# A helical minibinder against a TIGR03067 domain protein

The target was a TIGR03067 domain-containing protein from the PVC group of bacteria: MTTIRNASLIGLAALAISMARAADNQAVKKDMAQLQGEWSMVSGSADGYAMPDAMLKNSKRVCKEDETTVTVGGQLFMKAKFVLDPSKKPKTIDYQMIDGPTKGKKQLGIYELAGDTVKFCFGSPGADRPSAFTNSPGDGRTLSLWKRAKKPESAQK

The starting binder had 66 residues: NDDEEEEVKAIISALIWMLMRPYSPPEELRYFLEKLREIAERLGDEELEEIVEELEELIDEREKKQ

Predicted starting complex, target first:
């Protein structure tokens, strides 16, 4: 049996690898750009307990570069550096908490961008990543749905 | 003012919501309690200070049981 490789096959393999890497980079850049800006909370729950309206109406998220900040009633709820992997199903998001009551901890989640909305589901710090956008009593998972409040400055033009 | 009143309601609502959940970490509860206390002291609002003390008692009781 002949296993001879020629320069044409090696060249095609290198091109295919380069195209796959470029496509992955573009997916990250696209979702990073889409997340930029200000978001208002539409609904949320943790451990199967729904967030009350007063909390929802006064919960804001601001994403700038690789940082996301959530405030409740004008008070810092959490701030994290985040990393996306849109090649996963569901798409994954990792938090490194840099401010707030959970500073220093890591949190693993999933996300879904659709039009002017984004949905998140996170496990508690140190817990396994959720595999679906659900939670149940006592599971430590937080499910939230956000709508765009203000597009980033570059996207408005 | 109305915006500040809505923000206070949001913080109180978040604290109550966290208290209703089984296993909310005490450090998160106390973090928001301290934010509410700071607001109450800045405003000189005695009724809000009383709410802060009542919430603190609930958090303390929660920790003893869980």
């Amino acid at each position: 049996m002949t296993t001879i490789r020629n320069a044409s096959l090696i060249g095609l393999a290198a091109l295919a690898i380069s195209m796959a890497r470029a496509a992955d980079n573009q997916a990250v850049k696209k979702d990073m750009a889409q997340l930029q800006g200000e978001w208002s909370m539409v609904s949320g729950s943790a451990d199967g307990y729904a967030m009350p309206d007063a909390m929802l109406k006064n919960s804001k998220r601001v994403c700038k570069e690789d940082e996301t900040t959530v405030t409740v009633g004008g008070q810092l709820f959490m701030k994290a550096k985040f990393v996306l992997d849109p090649s996963k199903k569901p798409k994954t998001i990792d938090y490194q908490m840099i401010d707030g009551p959970t500073k220093g901890k890591k949190q693993l989640g999933i996300y879904e961008l659709a039009g002017d909305t984004v949905k998140f589901c996170f496990g508690s710090p140190g817990a396994d990543r959720p595999s679906a956008f659900t939670n149940s009593p006592g599971d430590g998972r937080t499910l939230s749905l956000w709508k765009r409040a203000k597009k980033p400055e570059s996207a408005q033009k | 003012n109305d915006d500040e009143e809505e923000e206070v309601k949001a913080i109180i609502s978040a604290l109550i919501w966290m208290l209703m959940r089984p296993y909310s970490p005490p450090e998160e509860l106390r973090y928001f309690l301290e934010k509410l206390r700071e607001i109450a002291e800045r405003l000189g609002d005695e009724e809000l200070e009383e709410i802060v003390e009542e919430l603190e008692e609930l958090i303390d009781e929660r920790e003893k049981k869980q």

Binder helix 1 lay against the target's A46 to N58 stretch and reached G73 and Q75. The following loop met target D47 and Y49, while helix 2 crossed target V72 to F77 and approached P101, T102 and K105. All complexes were modelled, and the outcomes drawn from them are predictions, not measurements.

Each trial edited the parent sequence, meaning the best binder so far, and was compared with it.

## Helix 1 and the target's A46 to N58 stretch

The first trial, W17M, was predicted to bind far more weakly. The binder's tryptophan had rested against target A46, Y49, M51, P52 and M55, with hydrogen bonds to the backbone of Y49 and A50. The variant could not be placed reliably on the target, probably because methionine offers neither the broad ring nor its NH donor.

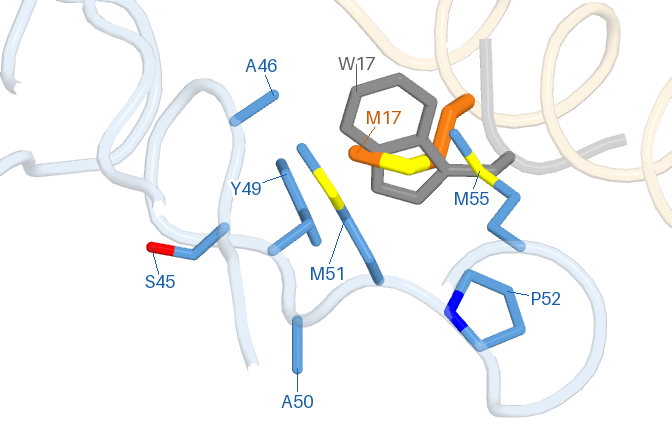
W17M, with the old side chain in gray, the new in orange, and target residues including Y49, M51 and M55 in blue. Only one of the repeated predictions is pictured each time, with dashes for its possible hydrogen bonds; the discussion ignores those that don't recur across predictions.

A10L+K35I was far less likely to bind, by the model. Binder A10 had touched target N58, and K35 on helix 2 had touched target Q75, but no dependable complex emerged after the edits. Leucine may have crowded a space suited to alanine, although neither edit was tested alone.

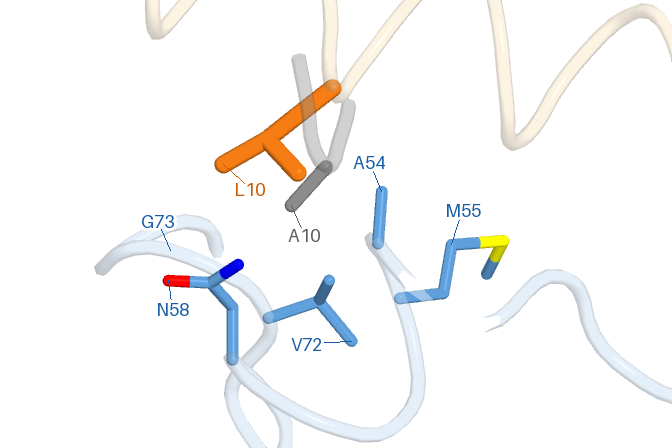
A10L near target M55, N58, V72 and G73.

## Helix 2 and the target's V72 to F77 segment

Y31L was far inferior by the score. The tyrosine had touched target P101 and hydrogen-bonded to the L76 backbone, whereas leucine met only Q75. Binder F32 gained contact with Q75, but binder I11, E27 and E28 lost their links to target Q75, K105 and T102, respectively. The long aromatic side chain may have helped seat the whole helix.

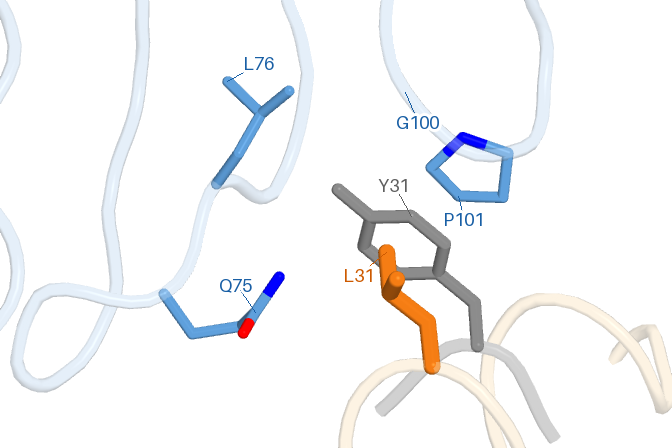
Y31L beside target Q75, L76 and P101.

With F32M, predicted binding was essentially unchanged. Methionine kept the contact with target F77 but lost V72, while binder Y23 and I39 picked up target P137 and Q75. A large, flexible hydrophobic group seemed an adequate substitute for the ring, but the edit was not retained.

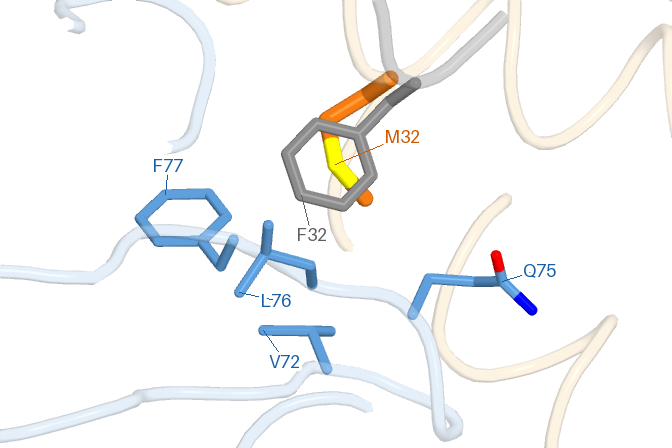
F32M with target V72, Q75, L76 and F77.

## Charged positions around the interface

R21I+K35S came out about level by the score and was set aside. Isoleucine gave up arginine's salt bridge to target D47 and its contact with A46, yet still lay against D47 and Y49. Serine, like lysine, touched target Q75. The salt bridge thus appeared dispensable, at least in this pairing.

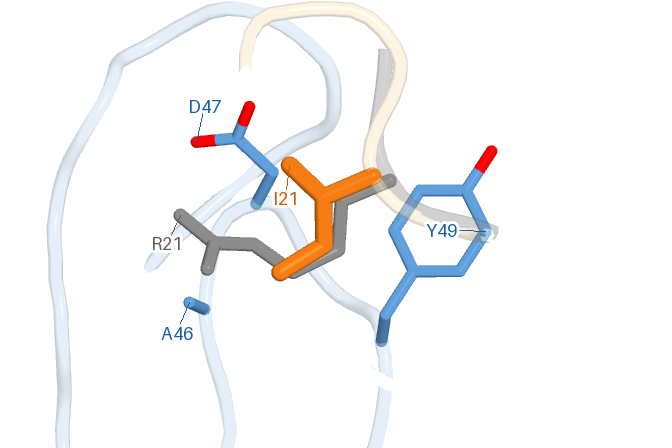
R21I next to target A46, D47 and Y49.

E6K+I11T was predicted to bind more weakly. Binder position 6 only grazed target N58 with either charge, whereas threonine lost most of isoleucine's contact with target Q75. Binder E7 also left target G73 to hydrogen-bond with Q75. Reduced packing at position 11 was a plausible cause, though the charge reversal could not be excluded.

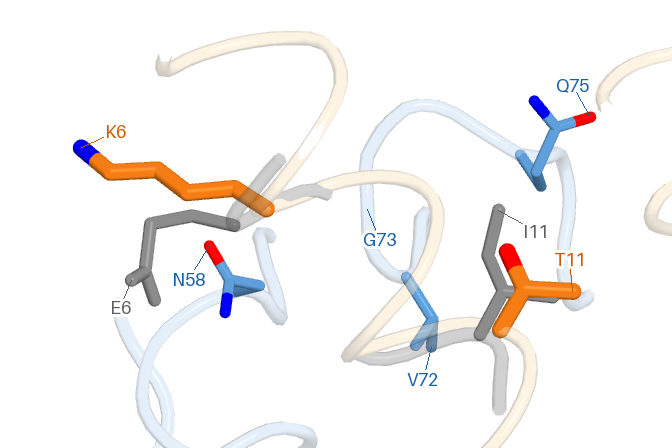
E6K+I11T with target N58, V72, G73 and Q75.

By the model, E27D made the design less likely to bind. Glutamate had formed a salt bridge with target K105, but aspartate merely brushed P101. The charge was the same, so a side chain shorter by one methylene group apparently could not reach the lysine.

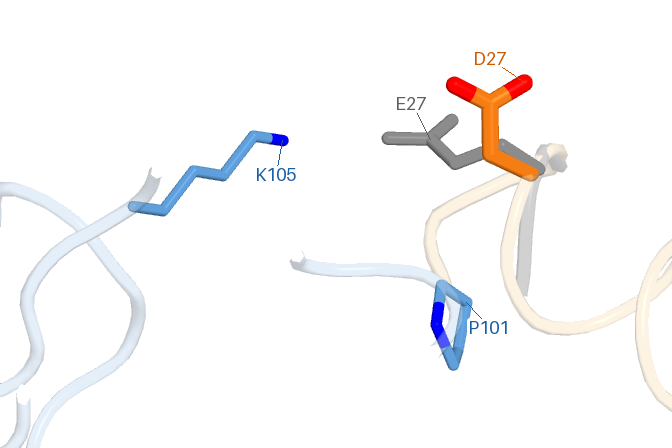
E27D with target P101 and K105.

## The surface around target Y49 and M55

W17F was predicted to bind far more weakly. Phenylalanine still touched target A46, Y49 through P52, and M55, but the backbone hydrogen bonds disappeared, and binder R21 and P22 lost contact with target Y49. An aromatic ring alone seemed insufficient, suggesting that the site favored tryptophan's combination of size and hydrogen bonding.

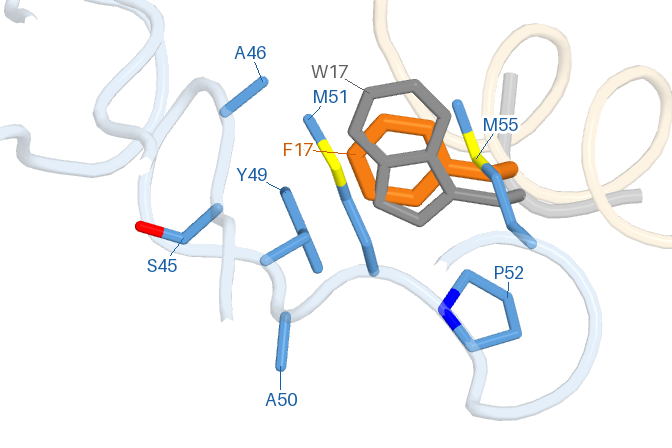
W17F among target A46, Y49, A50, M51, P52 and M55.

The score placed A14R far below the parent sequence. Alanine had sat against target M55, and the arginine variant yielded no trustworthy arrangement. A long, charged side chain probably could not be accommodated so close to this hydrophobic surface.

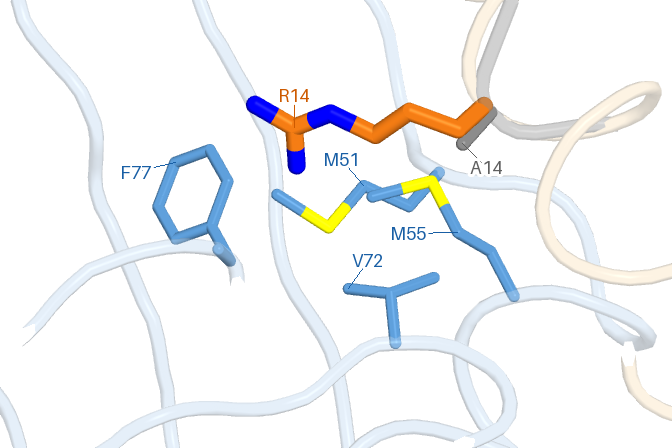
A14R near target M51, M55, V72 and F77.

W17M+R21Y was far less likely to bind, by the model. The original pair had both engaged target A46 and Y49, with binder R21 also bridging to target D47. The new complex was too uncertain to interpret. Since W17M alone had fared similarly, tyrosine evidently offered no rescue, and its own effect remained unknown.

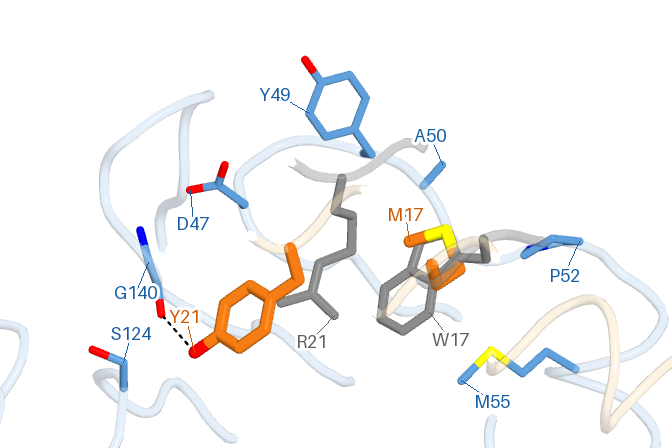
W17M+R21Y with target D47, Y49, P52 and M55.

## Strand contacts and aromatic positions on the two helices

K35Q left predicted binding about the same and was not kept. Glutamine preserved lysine's contact with target Q75 and hydrogen-bonded to the L76 backbone, while binder Y31 lost its bond there. One interaction may simply have replaced the other.

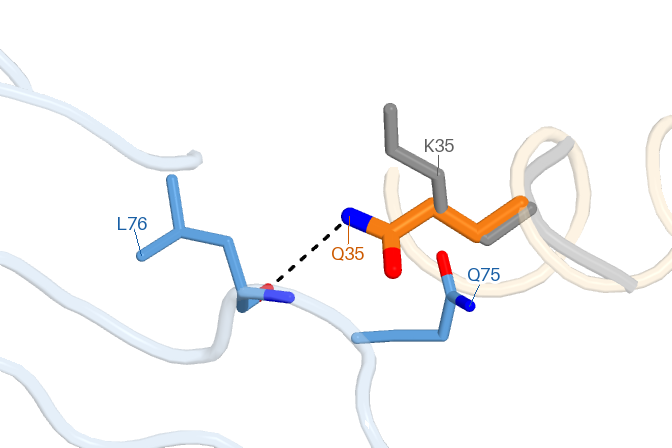
K35Q beside target Q75 and L76.

W17I proved far inferior by the score. No credible complex remained to replace tryptophan's contacts between target A46 and M55. Like methionine and phenylalanine, isoleucine is smaller and lacks a side-chain donor, reinforcing the inference that hydrophobicity was not enough here.

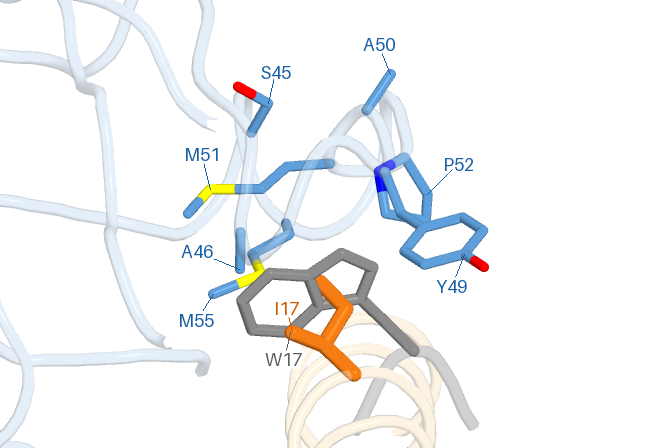
W17I with target A46, Y49, M51, P52 and M55.

For F32N, the prediction was far weaker binding. Phenylalanine had leaned on target V72 and F77, and the asparagine variant could not be positioned with confidence. Given that methionine had been tolerated, the likely problem was the loss of nonpolar bulk.

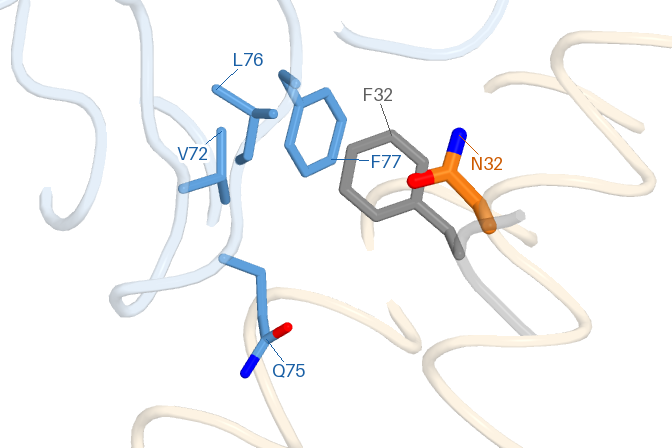
F32N near target V72, Q75, L76 and F77.

E7R+F32Y was about as likely to bind as the parent sequence, by the model. Arginine touched target G73 as glutamate had. Tyrosine lost target V72 but contacted F77 and P101 and hydrogen-bonded to the F77 backbone, while binder Y31 lost its bond to target L76. These exchanges may have balanced out, and the starting design remained the parent sequence.

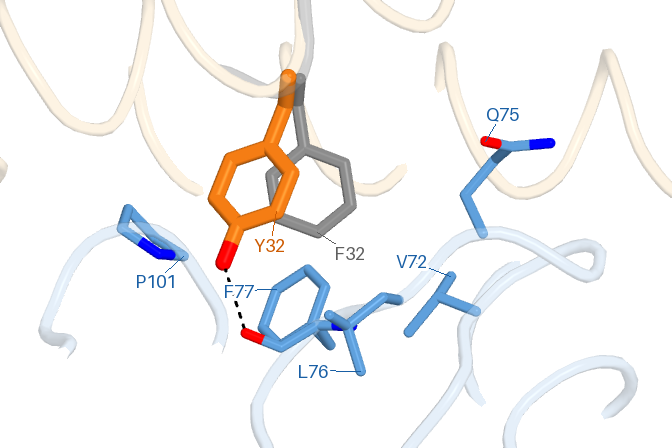
F32Y with target V72, F77 and P101.

## The patch around target F77 and P101

E28R was predicted to bind far more tightly and became the new parent sequence. Glutamate had touched target P101 and T102. Arginine kept P101, lay along F77 and hydrogen-bonded to its backbone, plausibly because its long stem could pack while its guanidinium group donated to a carbonyl. Binder P25, E27 and F32 also gained contacts with target T102, P101 and Q75, respectively. The gain came despite binder P22 leaving target Y49 and binder Y31 losing its bond to target L76, which suggested that the lost bond alone had not explained Y31L.

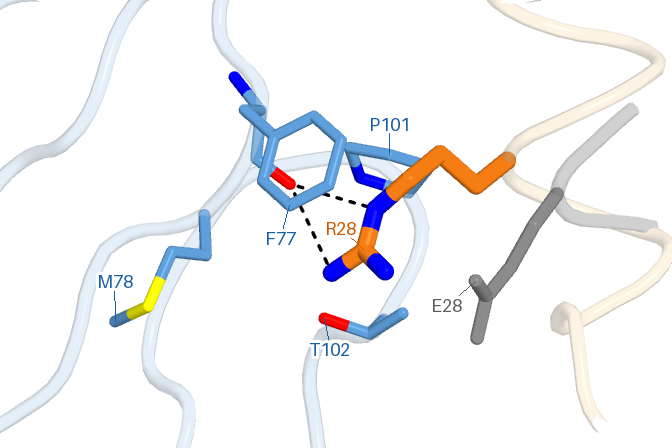
E28R beside target F77, M78, P101 and T102.

## Helix 1 near target N58 and G73

Added to that parent sequence, E7W+A10V was far inferior by the score and was dropped. Tryptophan extended position 7's contact from target G73 to G74, and valine touched target V72 and G73 as well as N58. Binder S13, however, parted from target P52. The extra bulk may have displaced helix 1, though the effect could not be assigned to either edit.

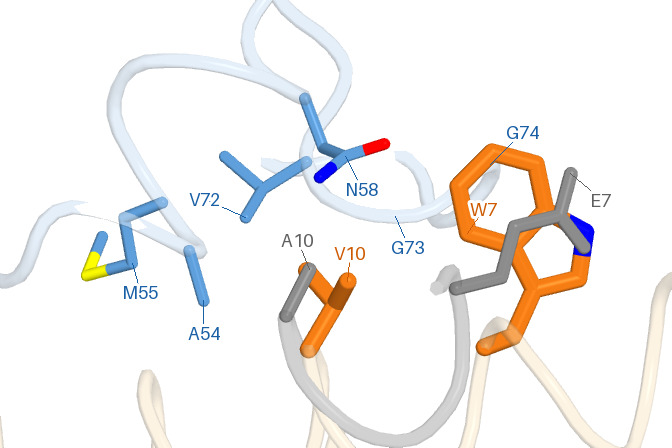
E7W+A10V with target N58, V72, G73 and G74.

## The connecting loop

R21F+Y23K, also made on the E28R parent sequence, was predicted to bind more tightly and was kept. Phenylalanine traded the salt bridge for packing against target D47 while retaining A46 and Y49. Lysine preserved tyrosine's hydrogen bond to the target G138 backbone and its contact with G140, with less packing at G138. An aromatic ring beside target Y49 may have helped, but neither edit was isolated.

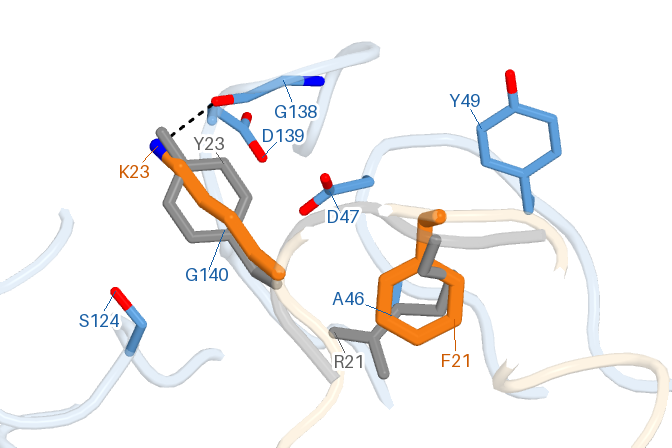
R21F+Y23K with target A46, D47, Y49, G138 and G140.

## The whole interface

The best design carried R21F+Y23K+E28R and was far superior to the start by the score, with a confidently modelled interface.

Its sequence was: NDDEEEEVKAIISALIWMLMFPKSPPERLRYFLEKLREIAERLGDEELEEIVEELEELIDEREKKQ

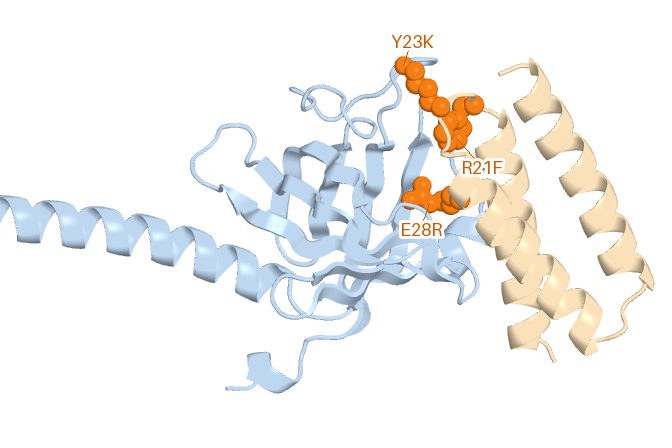
The final complex, with the target in pale blue, the binder in pale orange and the side chains of R21F+Y23K+E28R as orange spheres.

On helix 1, the predictions favored tryptophan at binder position 17, covering the target's Y49 to M55 surface and hydrogen-bonding to its backbone. Every replacement tried there was far inferior by the score. They also favored alanine over arginine at 14 and, less certainly because the edits were paired, a small residue at 10 and isoleucine at 11.

On helix 2, they favored glutamate at 27 to reach target K105, arginine at 28 to reach the target F77 backbone, tyrosine at 31 against target P101, and a large, mostly nonpolar residue at 32. Position 35 accepted other polar side chains, and the loop did best with F21 and K23 together, without a salt bridge to target D47. The predictions argued against adding bulk where helix 1 lay close to the target, shortening the side chains at 27 or 31, and placing a small polar residue at 32.